User: The target is a four-helix bundle protein from Candidatus Levybacteria: MSIEVSHYIERRIINLLLFAMELKKEVPLTNVNFVLINQITRTIKSLEQIYKKAREKREGEEGTMEDVRKEAQDTRYWVRILKETNNSRFYKLIDELEDESEELIRIFSRIISMN

The starting nanobody, numbered sequentially: QVQLVESGGGLVQPGGSLRLSCAASGSISRNNILGWYRQAPGKQRELVAHITSVGSASYADSVKGRFTISRDNAKNTVYLQMNSLKPEDTAVYYCNEAGLVFDDDGRPVVRPANSWGQGTQVTVSS

Predicted complex (target, then binder):
């Protein structure tokens, strides 16, 4: 019995989505925050779906791992905008979300670079 | 730094039960998978059960239906409830966290941390 890398990464993406949904409850309920967090969750849902598809690719088929990284970069972009539009007392929570999106980007970049 | 300390082992008869505990000394990342491993004499260490931060559990075939992994996030503790114990379950049991690393060839792998606790001995004999 071993832990599959692809299932571990997918669970990590799902955890990111759950954390973004928790954050929605913690930040002020402004129209701007509502829009931004909806964008963040949309990109994370897309990230999960694209990753799930990419992990099912057969040897020799071009994966969509570059598309996966792009979706993670889009998530990070919206998280950074959320940070810029909120009071610094929320930065610890928003930084956790940004840090995870950064780490996912690094993971996908290394996977892409190895082939 | 997170340290993991195992306890709860002992000597039991076949069919008996034990509950192992794994106490963490600090924060555990949301993304770390906590697992119980065992090593019988002369054998390689094997994964027995693991649990994610949200409580999703998986088990080795040899223990399904008999062992239950659980976690209490408020106490930073992971448990392994072992029922219907068999002599084949005799081993030192270890708790460790697993995460994604890249091996020497640059391939992604999920593996337990390199450092291990002392473990807790479980002996099942008549």
């Amino acid at each position: 019995m071993s832990i599959e890398v692809s299932h571990y990464i997918e669970r990590r993406i799902i955890n990111l989505l759950l954390f973004a949904m928790e954050l929605k409850k913690e930040v002020p309920l402004t129209n701007v925050n509502f829009v931004l967090i909806n964008q963040i969750t949309r990109t994370i849902k897309s990230l999960e779906q694209i990753y799930k598809k990419a992990r099912e690719k057969r040897e020799g088929e071009e994966g969509t791992m570059e598309d996966v990284r792009k979706e993670a970069q889009d998530t990070r972009y919206w998280v950074r905008i959320l940070k810029e539009t909120n009071n610094s007392r929320f930065y610890k929570l928003i930084d956790e979300l940004e840090d995870e999106s950064e780490e996912l980007i690094r993971i996908f970049s290394r996977i892409i670079s190895m082939n | 730094q997170v340290q993991l300390v195992e306890s709860g082992g002992g000597l039991v008869q076949p069919g008996g039960s034990l509950r192992l505990s794994c106490a963490a000394s600090g924060s555990i990342s949301r993304n770390n998978i906590l697992g119980w491993y065992r090593q019988a004499p002369g054998k390689q260490r094997e994964l027995v059960a693991h649990i994610t931060s949200v409580g999703s559990a998986s088990y080795a075939d040899s223990v399904k239906g008999r062992f239950t992994i659980s976690r209490d996030n408020a106490k930073n503790t992971v448990y392994l409830q072992m029922n219907s114990l068999k002599p084949e379950d005799t081993a030192v049991y270890y708790c460790n966290e697993a995460g994604l690393v890249f091996d020497d060839d640059g391939r992604p792998v999920v593996r337990p941390a390199n450092s291990w606790g002392q473990g807790t001995q479980v002996t099942v004999s008549s």

Expert: All structures and binding effects here are computed, not measured, and could be mistaken.

User: Briefly, how does Arg30→Leu + Leu100→Ile change binding? The binder's Arg30 touches target Phe19 and salt-bridges Glu96; Leu100 touches target Tyr8, Ile9 and Ile107.

Expert: It is predicted to erode binding sharply. The mutant cannot be placed reliably, so contacts offer no explanation. The starting design remains the reference.

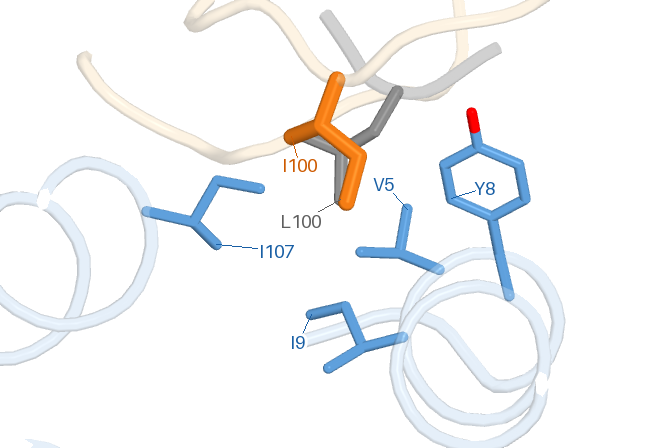
Leu100→Ile near target Tyr8, Ile9 and Ile107, with the old side chain gray, the new orange and target residues blue. These views use one predicted model apiece and draw its polar contacts as dashes; the text follows the consensus of the predictions, so the two can differ.

User: How would Ser53→Gly + Ser56→Leu change engagement? These CDR2 serines graze target Asn15 and Arg11, respectively.

Expert: Predicted engagement strengthens, making this the reference. Gly53's backbone hydrogen-bonds to target Asn15, while Leu56 meets Ile14, Asn15 and Leu18. Covering that largely hydrophobic patch plausibly helps, though neither substitution is tested alone.

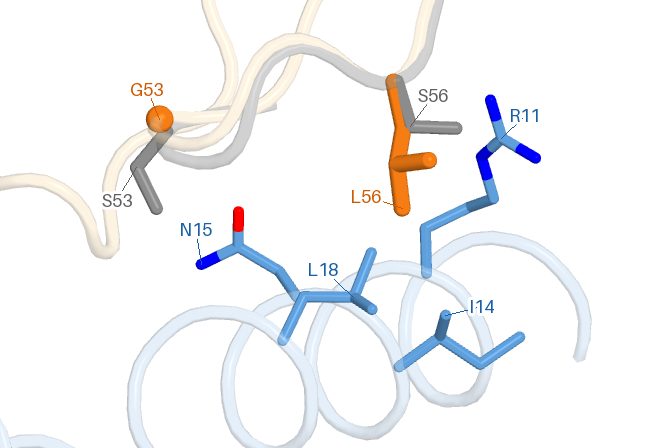
Ser56→Leu + Ser53→Gly near target Ile14, Asn15 and Leu18, with the old binder overlaid on the new pose.

User: Does Arg30→Lys + Val54→Phe + Ala98→Val bind more tightly? Arg30 contacts target Asn15 and Phe19, Val54 contacts Asn15, Leu18 and Phe19, and Ala98 brushes Ile3 and Tyr8.

Expert: Yes, predicted binding is tighter, and all three carry forward. Lys30 makes backbone hydrogen bonds with target Asn15 and Glu96, Phe54 additionally reaches Glu22, and Val98 rests against Tyr8. The larger nonpolar groups probably fill the interface better.

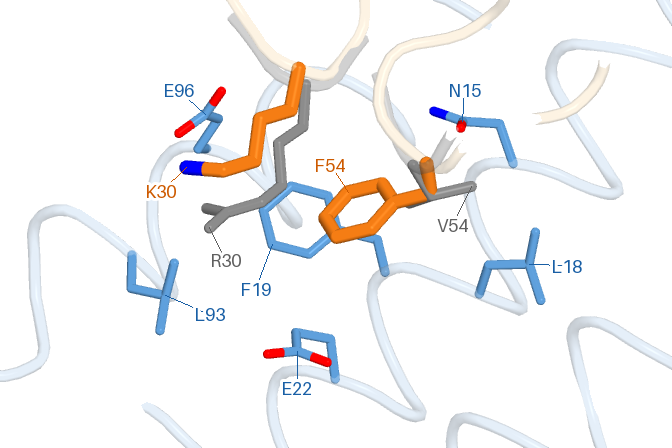
Val54→Phe + Arg30→Lys near target Asn15, Phe19, Glu22 and Glu96.

User: State how Gly53→Ser + Phe54→Val alters the interaction. Gly53 now skims target Asn15; Phe54 spans Asn15, Leu18, Phe19 and Glu22.

Expert: The modelled interaction is diminished, so the reference stands. Ser53 hydrogen-bonds to target Asn15, but Val54 falls short of Glu22, and Lys30 loses its Asn15 bond. The ring's reach may matter.

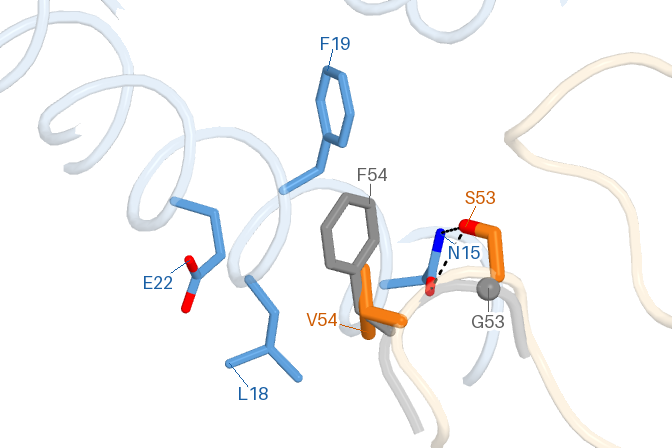
Phe54→Val + Gly53→Ser near target Asn15, Phe19 and Glu22.

User: What does Phe54→Leu + Ser58→Arg + Val109→Phe do? Phe54 extends to target Glu22, Ser58 hydrogen-bonds to His7, and Val109 grazes Val5.

Expert: It erodes predicted binding. Leu54 also misses target Glu22, and Phe109 adds no real contact. Arg58 lies against target Arg11, where like charges probably repel.

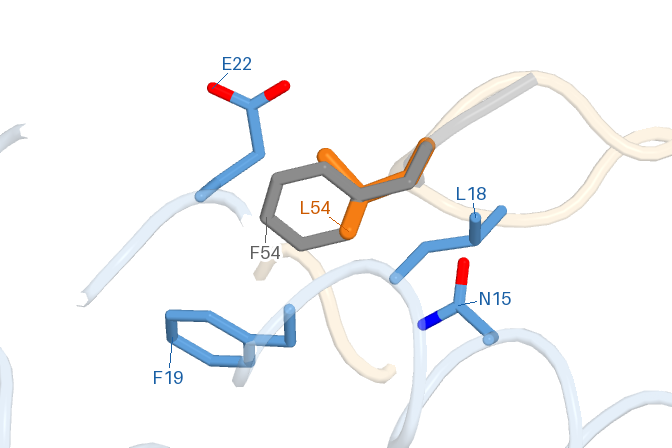
Phe54→Leu near target Leu18, Phe19 and Glu22.

User: How would Thr52→Asp + Ser58→Ile affect engagement? Thr52 hydrogen-bonds to target Asn15, and Ser58 to His7.

Expert: Expect weaker engagement. Asp52 keeps its bond and salt-bridges target Arg11, but Ile58 cannot bond to His7. Backbone hydrogen bonds involving binder Lys30, Asn31 and Phe54 also vanish, perhaps outweighing the new charge pair.

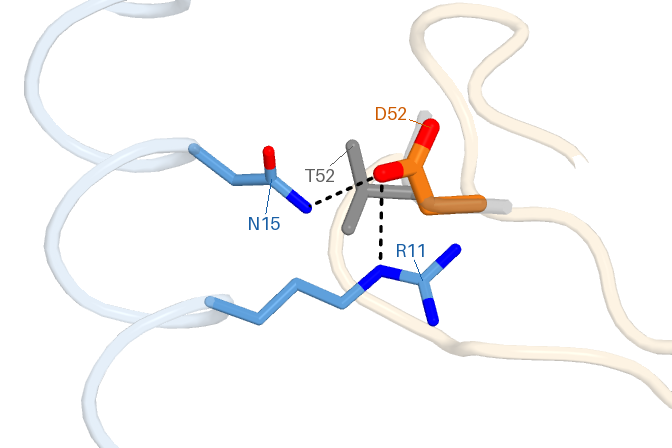
Thr52→Asp near target Arg11 and Asn15.

User: Is Thr52→Lys + Val98→Met + Phe102→Trp a tighter binder? Thr52 bonds to target Asn15; in CDR3, Val98 touches Tyr8, and Phe102 touches Ile107 and Arg110.

Expert: No, computed binding is far weaker. Trp102 adds target Ile111, but Met98 hardly reaches Tyr8. Lys52 trades Asn15 for a Glu100 salt bridge beside positively charged Arg12. The same three backbone bonds disappear, suggesting displaced loops.

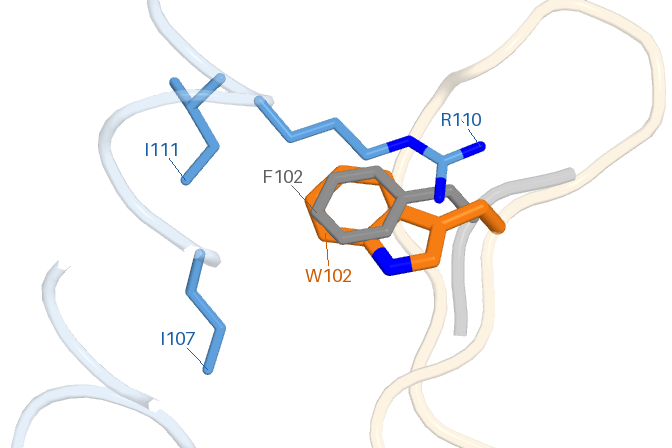
Phe102→Trp near target Ile107, Arg110 and Ile111.

User: State the effect of Gly99→Arg + Val110→Ile. Gly99 brushes target Tyr8, and Val110 lies against Glu4, Val5 and Tyr8.

Expert: The predicted interaction is enhanced, and this becomes the reference. Ile110 keeps the same partners and Arg99 still only brushes Tyr8, which explains little. New hydrogen bonds, from Ser58 to target Arg11 and Val98's backbone to Tyr8, may reflect better seating.

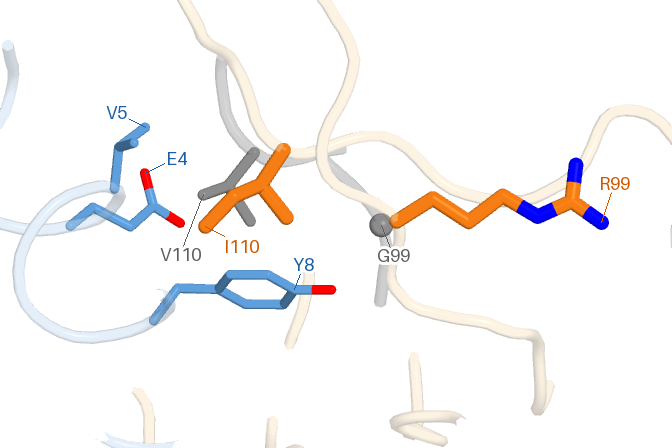
Val110→Ile + Gly99→Arg near target Glu4, Val5 and Tyr8.

User: How does Ser29→Gly + Leu56→Ser change binding? Ser29 grazes target Glu96; Leu56 covers Arg11, Ile14, Asn15 and Leu18.

Expert: Predicted binding erodes, so the reference is kept. Gly29 has no lasting contact. Ser56 hydrogen-bonds to target Arg11 but leaves the hydrophobic patch, the likely cost, while binder Ala57 and Ser58 lose their Arg11 bonds.

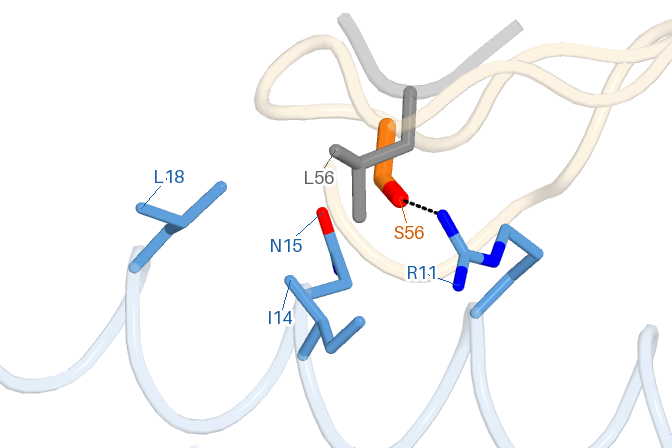
Leu56→Ser near target Arg11, Ile14 and Leu18.

User: How would Leu56→Pro + Phe102→Tyr change engagement? Leu56 covers that patch, and Phe102 now touches target Ile107, Arg110 and Ile111.

Expert: Modelled engagement weakens. Pro56 loses target Asn15, and Ala57's backbone bond to Arg11 goes. Tyr102 keeps only Arg110, perhaps because its hydroxyl suits the isoleucines poorly.

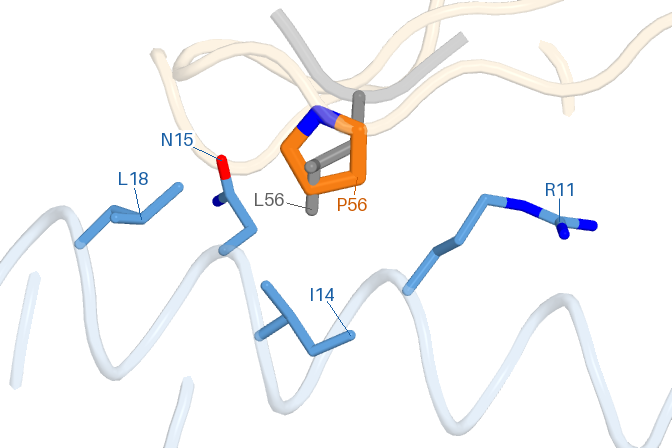
Leu56→Pro near target Arg11, Ile14, Asn15 and Leu18.

User: Does Asn31→Leu + Leu56→Val + Leu100→Phe tighten binding? Asn31 touches target Phe19 and Glu100 and bonds to Glu96's backbone. Leu56 reaches Leu18; Leu100 touches Tyr8, Ile9 and Ile107.

Expert: No, predicted binding is weaker. Leu31 keeps its neighbors but cannot make that hydrogen bond, and the shorter Val56 misses target Asn15 and Leu18. Phe100 adds Val5 but may crowd binder Phe102, which leaves Ile107.

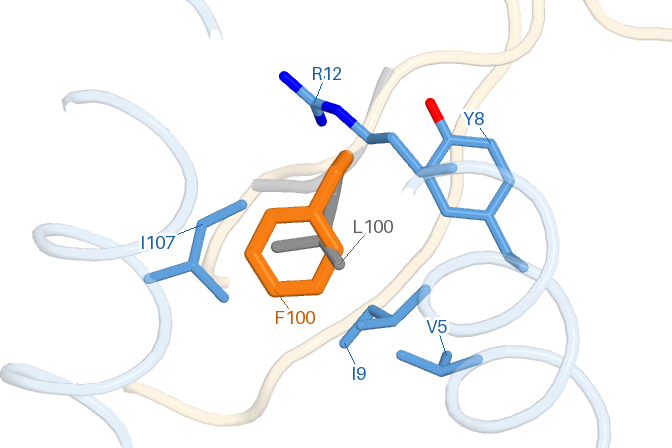
Leu100→Phe near target Val5, Tyr8, Ile9 and Ile107.

User: State how Ile33→Met + Leu56→Tyr alters the interaction. Ile33 touches target Tyr8 and Arg12; Leu56 touches Arg11, Ile14, Asn15 and Leu18.

Expert: The computed interaction is diminished. Met33 adds target Arg11, but Tyr56, although larger than leucine, retains only Arg11 and Ile14. Shape seems to matter more than bulk here.

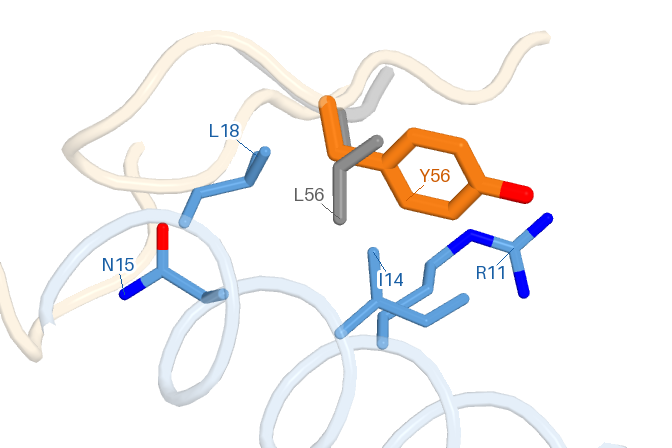
Leu56→Tyr near target Arg11, Ile14 and Leu18.

User: Briefly explain the effect of Asn31→Arg + Thr52→Val. Asn31 hydrogen-bonds to target Glu96's backbone, and Thr52 to Asn15.

Expert: Predicted binding erodes heavily, with both bonds gone. Arg31 salt-bridges target Glu100 but approaches Arg12, a likely repulsion. Val52 preserves threonine's shape and packing while lacking the hydroxyl that bonds to Asn15.

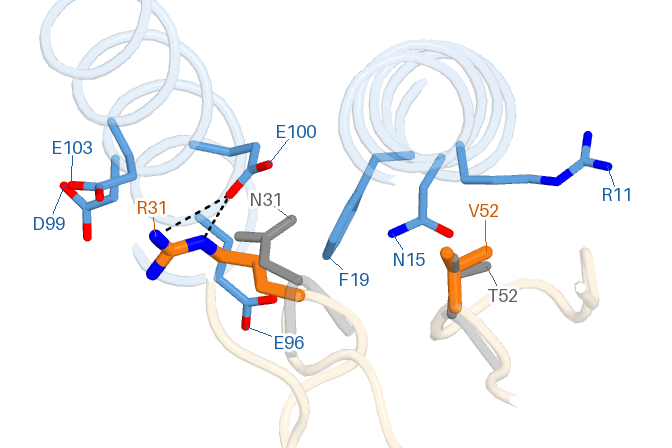
Asn31→Arg + Thr52→Val near target Asn15, Glu96 and Glu100.

User: How would Ser29→Lys + Asn31→Asp + Phe102→Val change engagement? Ser29 skims target Glu96, Asn31 contacts Phe19, Glu96 and Glu100, and Phe102 contacts Ile107, Arg110 and Ile111.

Expert: Expect much weaker engagement. Lys29 merely grazes target Asp99, Asp31 faces the like charge of Glu100, and Val102 loses both isoleucines. With target Arg12 and Glu100 nearby, binder position 31 may tolerate neither charge.

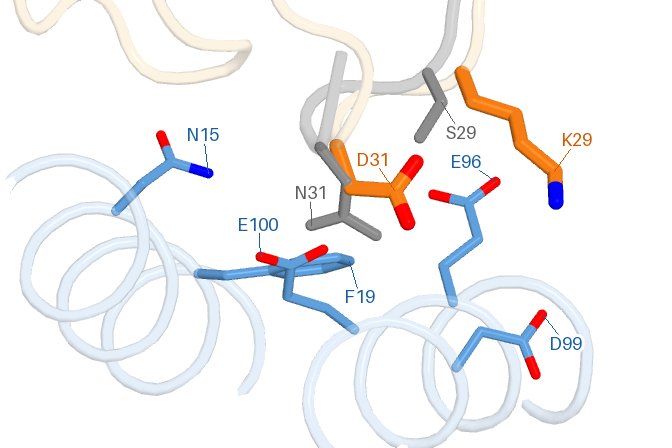
Asn31→Asp + Ser29→Lys near target Glu96, Asp99 and Glu100.

User: Does Leu56→Thr + Phe102→Asn bind more tightly? Leu56 covers the target's Ile14 and Leu18 patch, and Phe102 its Ile107 and Ile111 patch.

Expert: No, modelled binding is far weaker. Thr56 keeps only target Arg11 and Ile14, and Asn102 scarcely contacts Arg110. Smaller polar side chains probably leave both patches poorly covered.

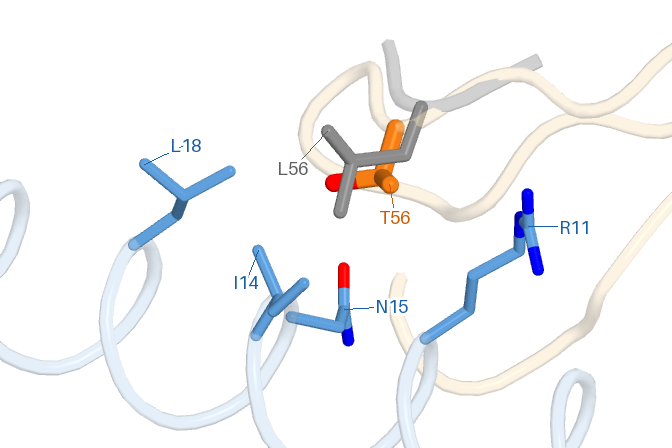
Leu56→Thr near target Arg11, Ile14 and Leu18.

User: State what Leu56→Asn + Ser58→Gly does. Leu56 spans target Arg11, Ile14, Asn15 and Leu18, and Ser58 hydrogen-bonds to Arg11.

Expert: The predicted interaction is diminished. Gly58 loses its bond, while Asn56 and binder His50 gain bonds to target Arg11. These apparently cannot make up for leucine's packing and the lost hydroxyl.

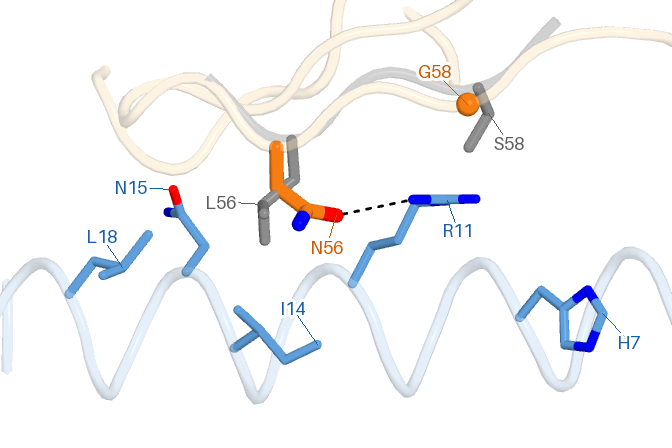
Leu56→Asn + Ser58→Gly near target Arg11, Ile14 and Leu18.

User: How does Ala57→Gln + Arg107→Asn change binding? Ala57's backbone bonds to target Arg11, and the binder's Arg107 has no lasting contact.

Expert: Predicted binding stays about the same, and the reference is retained. Gln57 keeps the backbone bond and Asn107 remains uninvolved, so these side chains probably contribute little.

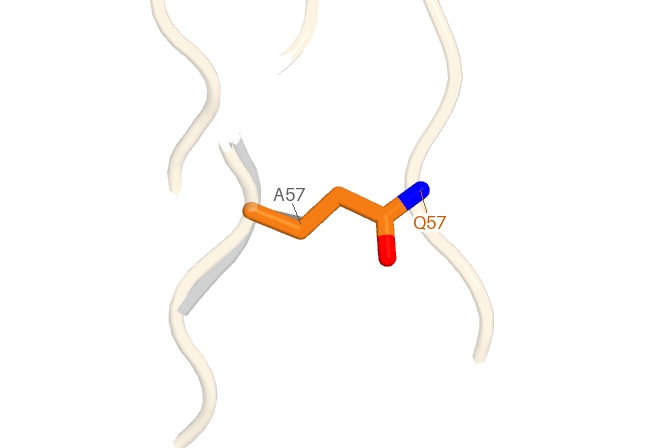
Ala57→Gln, with no target residue close enough to draw.

User: How would Thr52→Asn + Gly53→Leu change engagement? Thr52 touches target Arg11 and bonds to Asn15, which Gly53 grazes.

Expert: Computed engagement weakens greatly. Asn52 only brushes those residues, Leu53 finds no stable partner, and binder Asn31 loses target Phe19 and Glu96. The substitutions may distort CDR2 and neighboring CDR1.

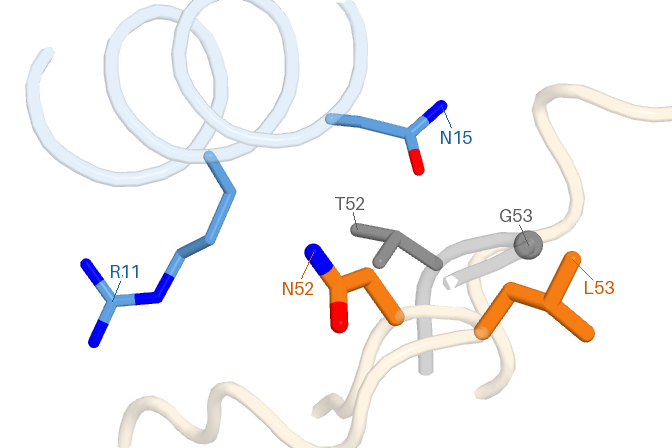
Thr52→Asn + Gly53→Leu near target Arg11 and Asn15.

User: Which design comes out best, and what does this target want?

Expert: The best carries Arg30→Lys + Ser53→Gly + Val54→Phe + Ser56→Leu + Ala98→Val + Gly99→Arg + Val110→Ile. It has a confidently modelled interface and far better predicted binding than the start.

Its sequence: QVQLVESGGGLVQPGGSLRLSCAASGSISKNNILGWYRQAPGKQRELVAHITGFGLASYADSVKGRFTISRDNAKNTVYLQMNSLKPEDTAVYYCNEVRLVFDDDGRPVIRPANSWGQGTQVTVSS

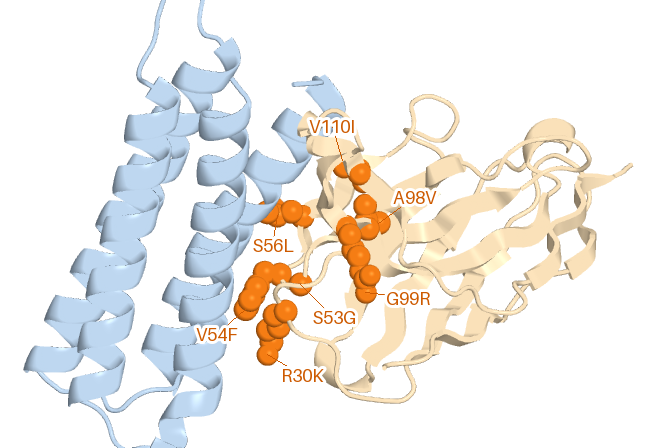
The final complex, target pale blue and binder pale orange, with side chains that differ from the start as orange spheres.

Because substitutions come in groups, individual preferences are inferences. The predictions favor well-fitted hydrophobic side chains on the binder. In CDR2, that means Phe54 over target Leu18 and Phe19, reaching Glu22, and Leu56 on Ile14 and Leu18. In CDR3, it means Val98, Leu100 and Ile110 around target Tyr8, and Phe102 against Ile107, Arg110 and Ile111.

They also favor compact, neutral hydrogen-bonding residues: binder Asn31 for target Glu96's backbone, Thr52 for Asn15, and Ser58 for Arg11, with glycine at 53. Binder positions 57 and 107 appear tolerant.

The predictions argue against charges at binder positions 31 and 52, even when a salt bridge forms, and against positive charge beside target Arg11. They also disfavor shrinking Phe54, or replacing Leu56 or Phe102 with something smaller, bulkier or more polar.